User: What chemical problem does this site on competence protein ComEA from Idiomarinaceae pose for an antibody Fv?

Target: MLYKTLMFASLLTPMAFTAPALAEPWQPAQAQAEAAQQAKVNINHASAEQLAHALRGVGMARAQAIIELRERLGGFTEIEQLLQVKGLGIRTLENNKDKIEL

Starting Fv: VH: EVQLVQSGAEVKKPGSSVKVSCKASGYTYRFNAVSWVRQAPGQGLEWMGEIVEILGIPYYAQKFQGRVTITADESTSTAYMELSSLRSEDTAVYYCARYKILDPSSTYWGQGTLVTVSS VL: NFMLTQPHSVSESPGKTVTISCTRSSGSIDDVIVQWYQQRPGSAPTTVIYRNSERPSGVPDRFSGSIDSSSNSASLTISGLKTEDEADYYCQSREDSTSAGVFGGGTKLTVL

Folding the sequences together gives this model.
């Protein structure tokens, strides 16, 4: 008969399973809020790269023109002011209106 | 409710100009566009251009670039379309349509203005 | 520059469904916004669909709009056809270029 005292020694190794602090994943509501925020761009704070990435039909040249207009106006108060950017017309603005924050 | 009233029918000679007005009455939103669309007898609709009223920014169809001038007078809520160097093929009904730029669900159309170009 | 091609005419019986196509000749239909207008004889046009698929207030929900990227086209669908639906129908699509504001050639709908 082999004594199973080694099994009691293996029970002492449960401290190796001191459960690491569980990394709390982000909550679904936080993930949805972050995804919604990532779907929109603030035209008063965004860089040209962020504008070109977020806005359909807006490349880097047009994004830089938006920055220049923002500086001339001292900030945007209405998204329709973007129509003053050459090559940014009503259809481009309409297509992006749900992606824009002030 | 917004109503659009256009100026009356006109008979013009080739080589002359015509200026059609489109007056809005009733409450309007601050950022509107007024489109100009024409329809020759028995033909389809043809977009000529539009203007963002409060900004005074016009947009023109390439076909009419250089012949059409679209303007707006915010104080009278009236938009204008002037077509120069008239030809017989410019005979058409000219419509204005006014809409909120970011919410075109409420687009209003004028009654149309017949322009006849004949010698 | 591009064209929008519509069938010249379509006909269908009351109570049935009709679909009117609007095909973009060059460039992608996904790069523009499509609107649809109804015009009865002697009348100004009225908007029945805006922003591809949205209905203005007062337009019955039997009118619907859709986009098909694979055929590079937009469609206006009218279900439960009524005799008052007999009219000319135009699609319009625009880019923000100086050649924007393209209309289709129009489709005469006859309700038999």
């Amino acid at each position: 008969m082999l004594y199973k005292t080694l099994m009691f020694a293996s029970l002492l190794t449960p401290m190796a399973f001191t459960a690491p602090a569980l990394a709390e994943p982000w909550q679904p509501a936080q993930a949805q809020a972050e995804a919604a925020q990532q779907a929109k761009v603030n035209i008063n704070h965004a860089s040209a790269e962020q504008l070109a990435h977020a806005l359909r039909g807006v490349g880097m040249a047009r994004a830089q023109a938006i920055i220049e207009l923002r500086e001339r106006l001292g900030g945007f108060t209405e998204i329709e002011q973007l129509l003053q950017v050459k090559g940014l017309g009503i259809r481009t603005l309409e297509n992006n209106k749900d992606k824009i924050e002030l | 409710e917004v109503q659009l009233v256009q100026s009356g029918a006109e008979v013009k000679k080739p080589g002359s100009s015509v200026k059609v007005s489109c007056k809005a009455s009733g409450y309007t939103y601050r950022f509107n566009a007024v489109s100009w669309v024409r329809q020759a007898p028995g033909q389809g609709l043809e977009w000529m251009g539009e203007i963002v009223e409060i900004l005074g920014i016009p947009y023109y169809a390439q076909k009419f670039q250089g012949r059409v001038t679209i303007t707006a007078d915010e104080s009278t809520s009236t938009a204008y379309m002037e077509l120069s160097s008239l030809r017989s093929e410019d005979t058409a009904v000219y419509y204005c349509a006014r809409y909120k730029i970011l919410d075109p669900s409420s687009t209003y159309w004028g009654q149309g203005t017949l322009v006849t170009v004949s010698s | 520059n591009f064209m929008l091609t519509q069938p010249h005419s379509v006909s269908e019986s009351p109570g049935k469904t009709v679909t009117i196509s609007c095909t973009r000749s060059s460039g992608s239909i996904d790069d523009v916004i499509v609107q649809w207008y109804q015009q009865r004889p002697g009348s100004a046009p009225t908007t029945v669909i805006y922003r591809n698929s949205e209905r203005p207030s007062g337009v019955p929900d039997r009118f619907s709009g859709s986009i098909d990227s694979s055929s590079n086209s937009a469609s206006l669908t009218i279900s439960g056809l009524k005799t008052e639906d007999e009219a000319d129908y135009y699609c319009q699509s625009r880019e923000d270029s100086t050649s924007a504001g393209v209309f289709g050639g129009g489709t005469k709908l006859t309700v038999l």

Model: The mostly helical site mixes hydrophobic side chains with both kinds of charge, so a binder must cover nonpolar surface while accommodating groups that prefer water. All structures and binding outcomes here come from computation rather than experiment. Numbering is sequential along each chain.

User: What does heavy p.Phe31Arg do in CDR-H1?

Model: Phe31 rests against target Glu78 and Glu80. The design ranks worse. The arginine cannot be placed reliably, so the structural cause is uncertain.

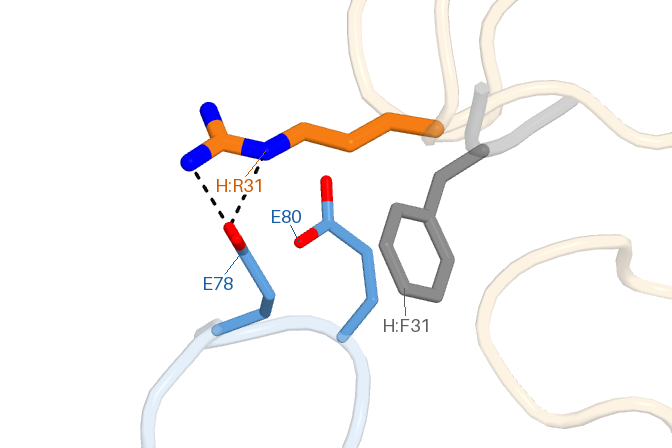
Heavy p.Phe31Arg beside target Glu78 and Glu80, with the old side chain gray, the new one orange and target residues blue. The close-ups each come from a single predicted structure, whose polar contacts are dashed; the text follows the consensus of the predictions, so the two can differ.

User: And light p.Arg94Tyr, in CDR-L3?

Model: Arg94 lies against target Arg91, another positive charge. The swap brings a large predicted gain, and this design becomes the parent sequence. Tyrosine keeps that contact as the pose shifts, probably preserving packing while removing repulsion.

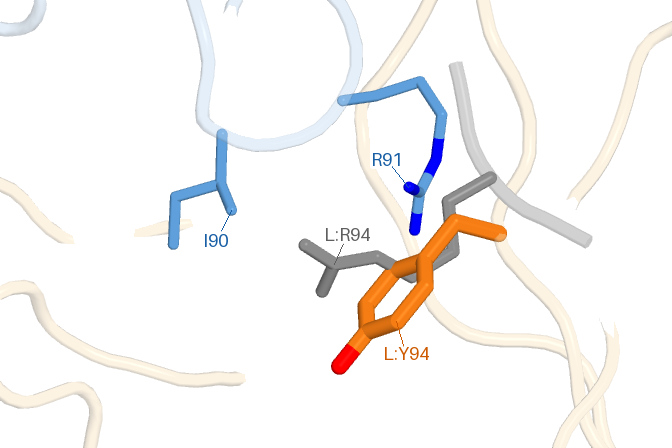
Light p.Arg94Tyr with target Ile90 and Arg91.

User: What about heavy p.Arg30Asn?

Model: This CDR-H1 arginine packs against target Glu78 and forms a salt bridge with it. The modelled interface deteriorates. Asparagine finds no lasting partner, and heavy Tyr29 loses its hydrogen bond to target Glu80, suggesting that the charge pair steadies the loop.

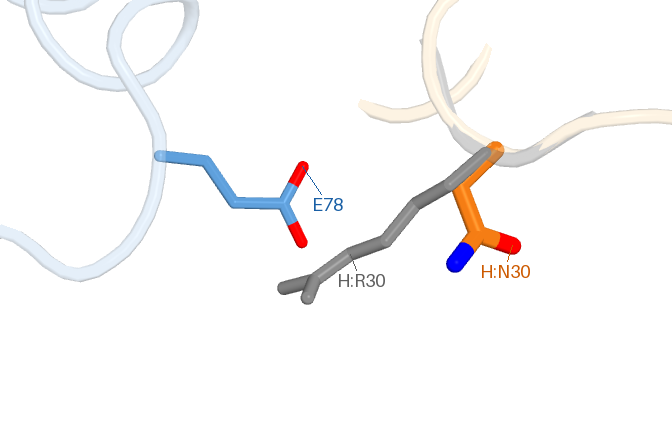
Heavy p.Arg30Asn with target Glu78.

User: How does heavy p.Tyr99Glu fare in CDR-H3?

Model: Tyr99 only grazes target Ile90. The ranking hardly moves, so tyrosine stays. In a shifted pose, the new glutamate and heavy Glu50 both pair with target Arg91, but repulsion from target Glu94 and lost CDR-H1 contacts may cancel the benefit.

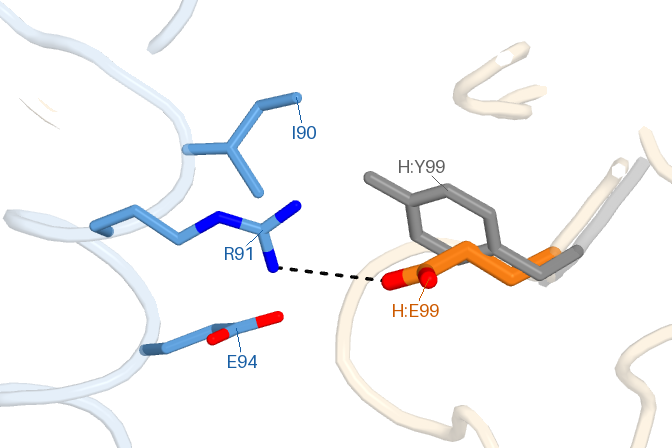
Heavy p.Tyr99Glu with target Ile90, Arg91 and Glu94.

User: What happens with heavy p.Tyr59Trp?

Model: Tyr59, in CDR-H2, covers target Gly89. The design ranks about level and is not kept. Tryptophan covers the same glycine, apparently adding little, while the pose moves and heavy Tyr29 loses its bond to target Glu80.

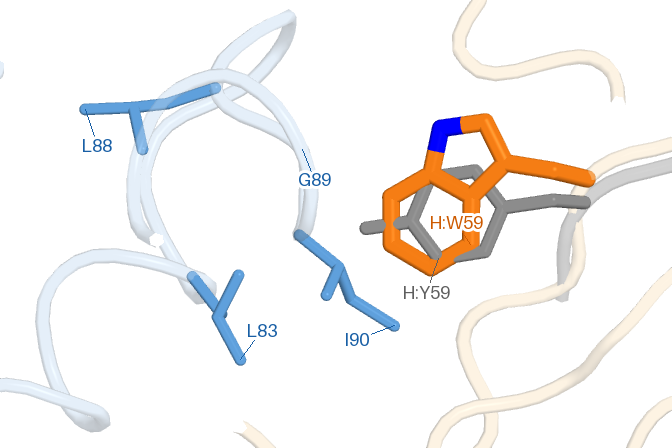
Heavy p.Tyr59Trp with target Leu88, Gly89 and Ile90.

User: And heavy p.Val52Leu, in the same loop?

Model: Val52 sits against target Leu83 and Ile90. The predicted loss is large. Leucine retains only the Leu83 contact and the pose shifts, which suggests too little room for a longer side chain.

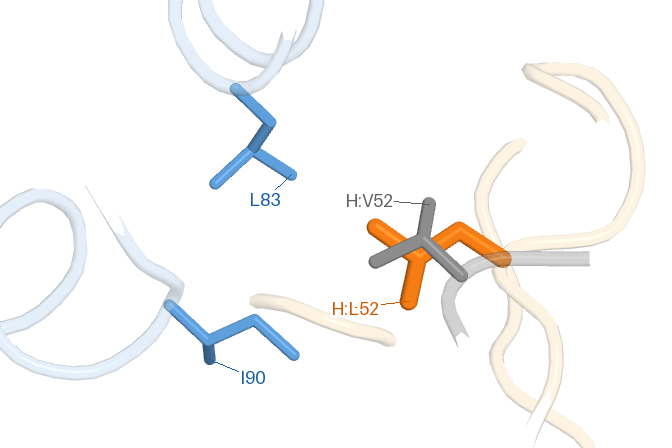
Heavy p.Val52Leu with target Leu83 and Ile90.

User: What does heavy p.Leu102Ile change?

Model: From CDR-H3, Leu102 touches target Ile79, Glu80, Leu93, Glu94 and Lys97, and its backbone hydrogen-bonds to that lysine. The swap is predicted to weaken binding. Isoleucine keeps everything except the Glu94 contact, so branching nearer the backbone may fit less well.

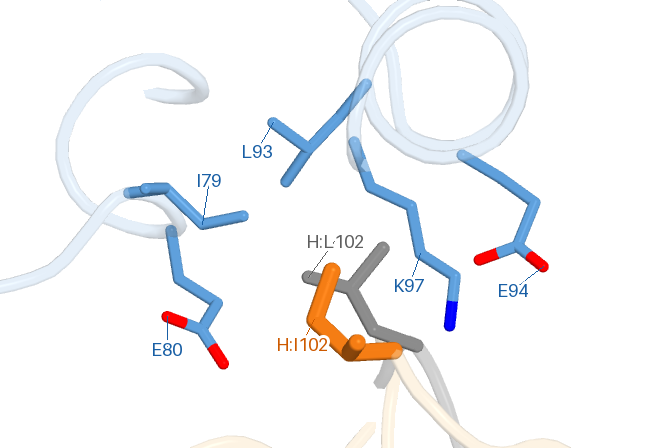
Heavy p.Leu102Ile with target Ile79, Glu80, Leu93, Glu94 and Lys97.

User: How about light p.Tyr94Gln?

Model: Tyr94 leans on target Arg91. This design ranks worse. Glutamine makes no stable contact, although light Asp96 gains hydrogen bonds to the target backbone. Since both side chains are neutral, the ring's packing probably matters in its own right.

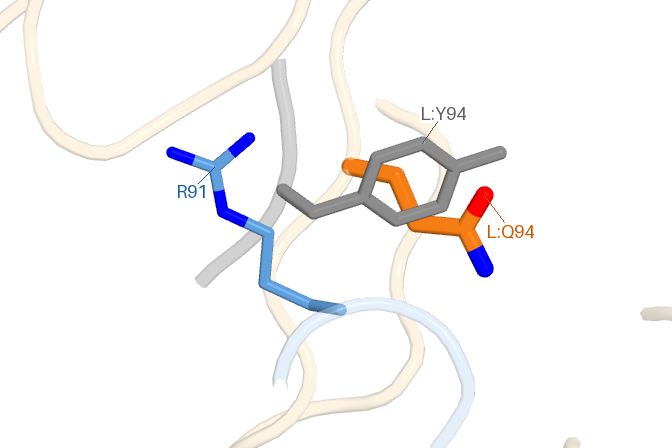
Light p.Tyr94Gln with target Arg91.

User: What follows from light p.Ser99Asp?

Model: This CDR-L3 serine just brushes target Gly89, Ile90 and Arg91. The modelled interface improves, and the swap joins the parent sequence. With the pose adjusted, aspartate meets Gly89 and hydrogen-bonds to the Arg91 backbone. A target helix begins here, and its exposed backbone NH groups likely suit a carboxylate.

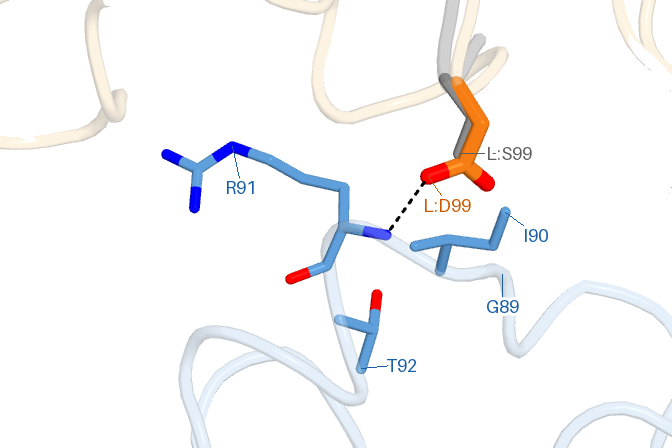
Light p.Ser99Asp with target Gly89, Ile90, Arg91 and Thr92.

User: And heavy p.Leu55Ile, in CDR-H2?

Model: Leu55 now contacts target Gln84. The result is a predicted loss. Isoleucine also reaches target Leu83, but heavy Tyr59 and light Ile33 lose packing elsewhere, which may outweigh that addition.

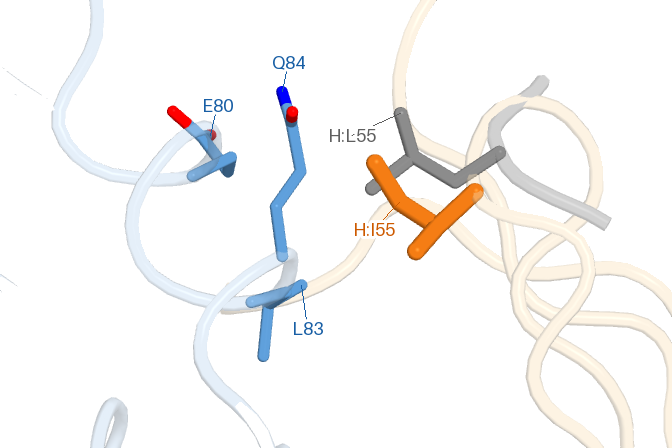
Heavy p.Leu55Ile with target Glu80, Leu83 and Gln84.

User: Where does heavy p.Tyr99Arg rank?

Model: Tyr99 still has only a glancing contact with target Ile90. Arginine ranks worse. Its contact is equally faint, so the contacts do not explain the result.

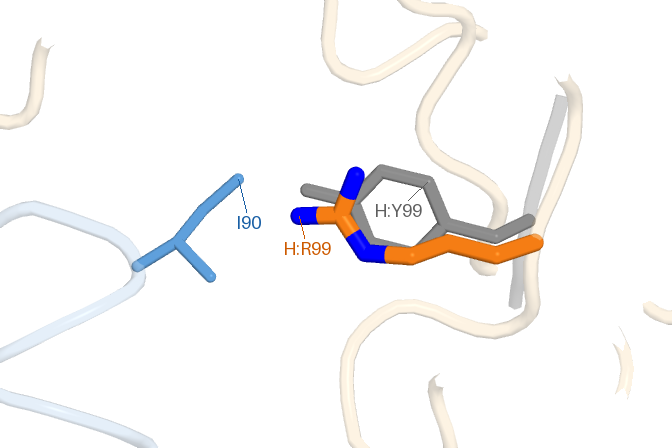
Heavy p.Tyr99Arg with target Ile90.

User: What about heavy p.Arg30Ser?

Model: Arg30 holds its salt bridge to target Glu78. Serine is predicted to weaken binding. Like asparagine, it has no persistent contact, again pointing to the value of the charge pair.

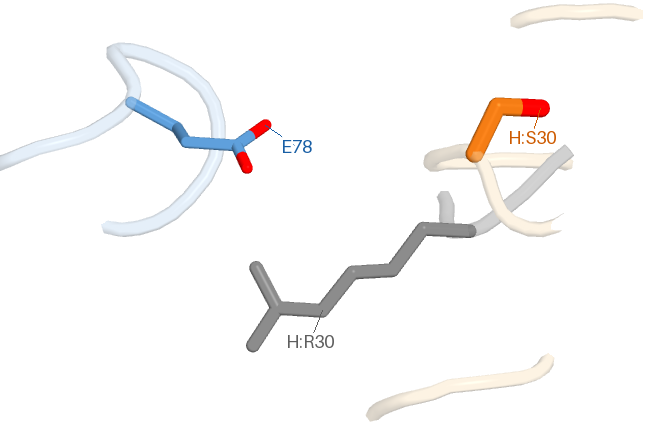
Heavy p.Arg30Ser with target Glu78.

User: How does light p.Asp99Met do?

Model: Asp99 touches target Gly89 and bonds to the backbone of target Arg91. The modelled interface deteriorates sharply. Methionine packs against both without the hydrogen bond, and heavy Tyr59 loses its packing. Nonpolar bulk seems a poor substitute for a good acceptor here.

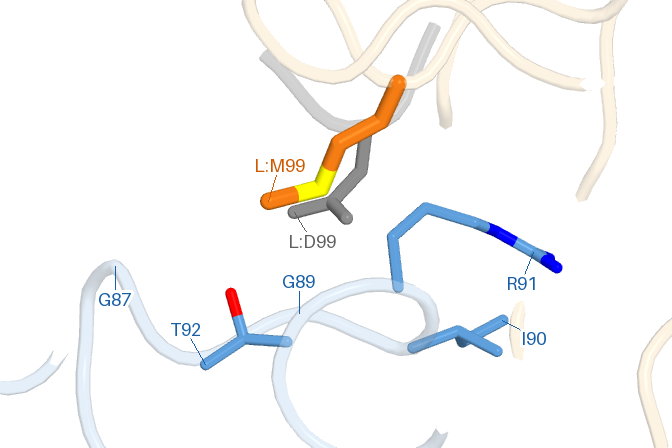
Light p.Asp99Met with target Gly89, Ile90 and Arg91.

User: And heavy p.Leu55Tyr?

Model: Leu55 lies against target Gln84. Tyrosine is predicted to strengthen binding and enters the parent sequence. It spans target Gln81, Leu83 and Gln84 and hydrogen-bonds to Gln84. The broad ring and its hydroxyl probably repay the contacts lost at heavy Val52, Tyr59 and Leu102.

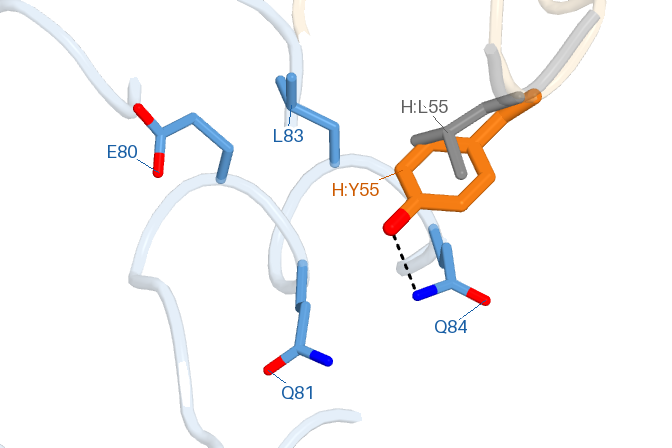
Heavy p.Leu55Tyr with target Gln81, Leu83 and Gln84.

User: What does heavy p.Tyr59Trp do in this parent sequence?

Model: Tyr59 still covers target Gly89. The prediction is essentially unchanged, so tyrosine remains. Tryptophan extends over target Gly87 and Leu88 too, but wider coverage of this loop appears to be worth little.

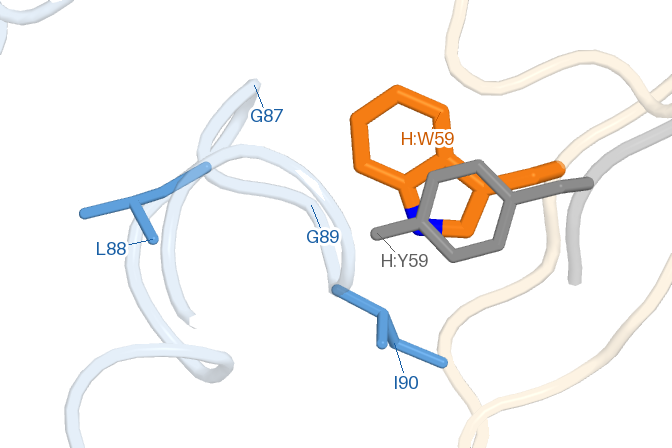
Heavy p.Tyr59Trp with target Gly87, Leu88 and Gly89.

User: How about light p.Asp99Glu?

Model: Asp99 now packs against target Gly89 and Arg91, keeping its bond to the latter's backbone. The designs rank about equally, and aspartate stays. Glutamate bonds to the backbones of target Gly89, Arg91 and Thr92, and to the Thr92 side chain. The shared carboxylate seems to matter more than the extra bonds.

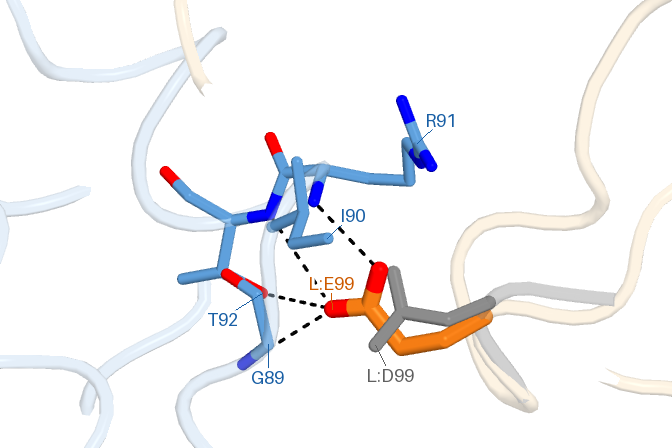
Light p.Asp99Glu with target Gly89, Arg91 and Thr92.

User: What does heavy p.Phe31Arg do in this background?

Model: Phe31 still rests on target Glu78 and Glu80. The swap gives a predicted loss. Arginine forms a salt bridge with Glu78 and touches Glu80, but that exposed charge pair apparently cannot replace the ring's packing.

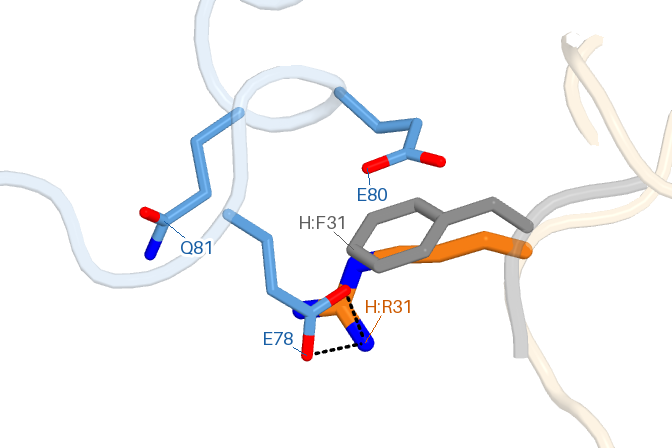
Heavy p.Phe31Arg with target Glu78, Glu80 and Gln81.

User: And light p.Asp96Tyr, in CDR-L3?

Model: Asp96 now only skims target Arg56, Arg91 and Asn95. The outcome is about neutral, and the swap is not carried forward. Tyrosine packs against Arg91 and Asn95, and light Tyr94 gains a hydrogen bond to Arg91. Losing a negative charge near the target's arginines may offset this.

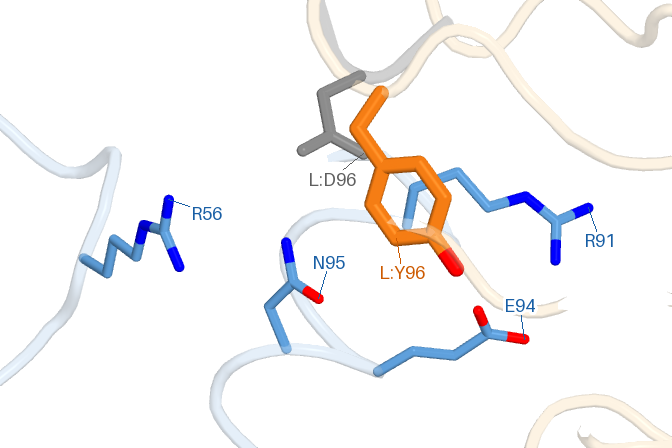
Light p.Asp96Tyr with target Arg56, Arg91 and Asn95.

User: Which design ranks best overall?

Model: The one combining heavy p.Leu55Tyr with light p.Arg94Tyr/p.Ser99Asp. It ranks far better than the start, and its interface is predicted with confidence.

Its sequence: VH: EVQLVQSGAEVKKPGSSVKVSCKASGYTYRFNAVSWVRQAPGQGLEWMGEIVEIYGIPYYAQKFQGRVTITADESTSTAYMELSSLRSEDTAVYYCARYKILDPSSTYWGQGTLVTVSS VL: NFMLTQPHSVSESPGKTVTISCTRSSGSIDDVIVQWYQQRPGSAPTTVIYRNSERPSGVPDRFSGSIDSSSNSASLTISGLKTEDEADYYCQSYEDSTDAGVFGGGTKLTVL

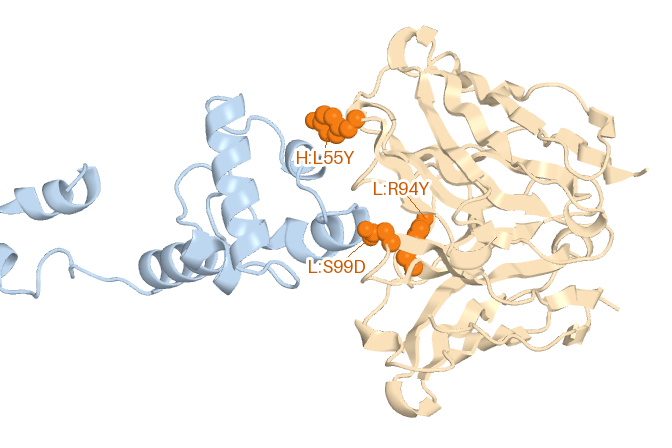
The whole complex, with the target pale blue, the binder pale orange and side chains that differ from the start as orange spheres.

User: What does this target want from a binder?

Model: Around target Arg91, the predictions favor a neutral aromatic ring at light 94 and a carboxylate, aspartate or glutamate, at light 99 to meet the start of the helix. On the hydrophobic surface, they favor closely fitted aliphatic side chains, heavy Val52 and Leu102, alongside the unvaried heavy Ile101. Heavy Tyr55 supplies packing and a hydrogen bond at target Gln84, while target Glu78 and Glu80 are best met by the charge of heavy Arg30 and the ring of heavy Phe31.

They disfavor arginine at light 94, heavy 31 or heavy 99, glutamine at light 94, methionine at light 99, and short neutral residues at heavy 30. Even conservative swaps carry a predicted cost, as with leucine at heavy 52 or isoleucine at heavy 55 or 102. Larger rings at heavy 59 and light 96 are tolerated, but added contacts alone do not ensure a better ranking.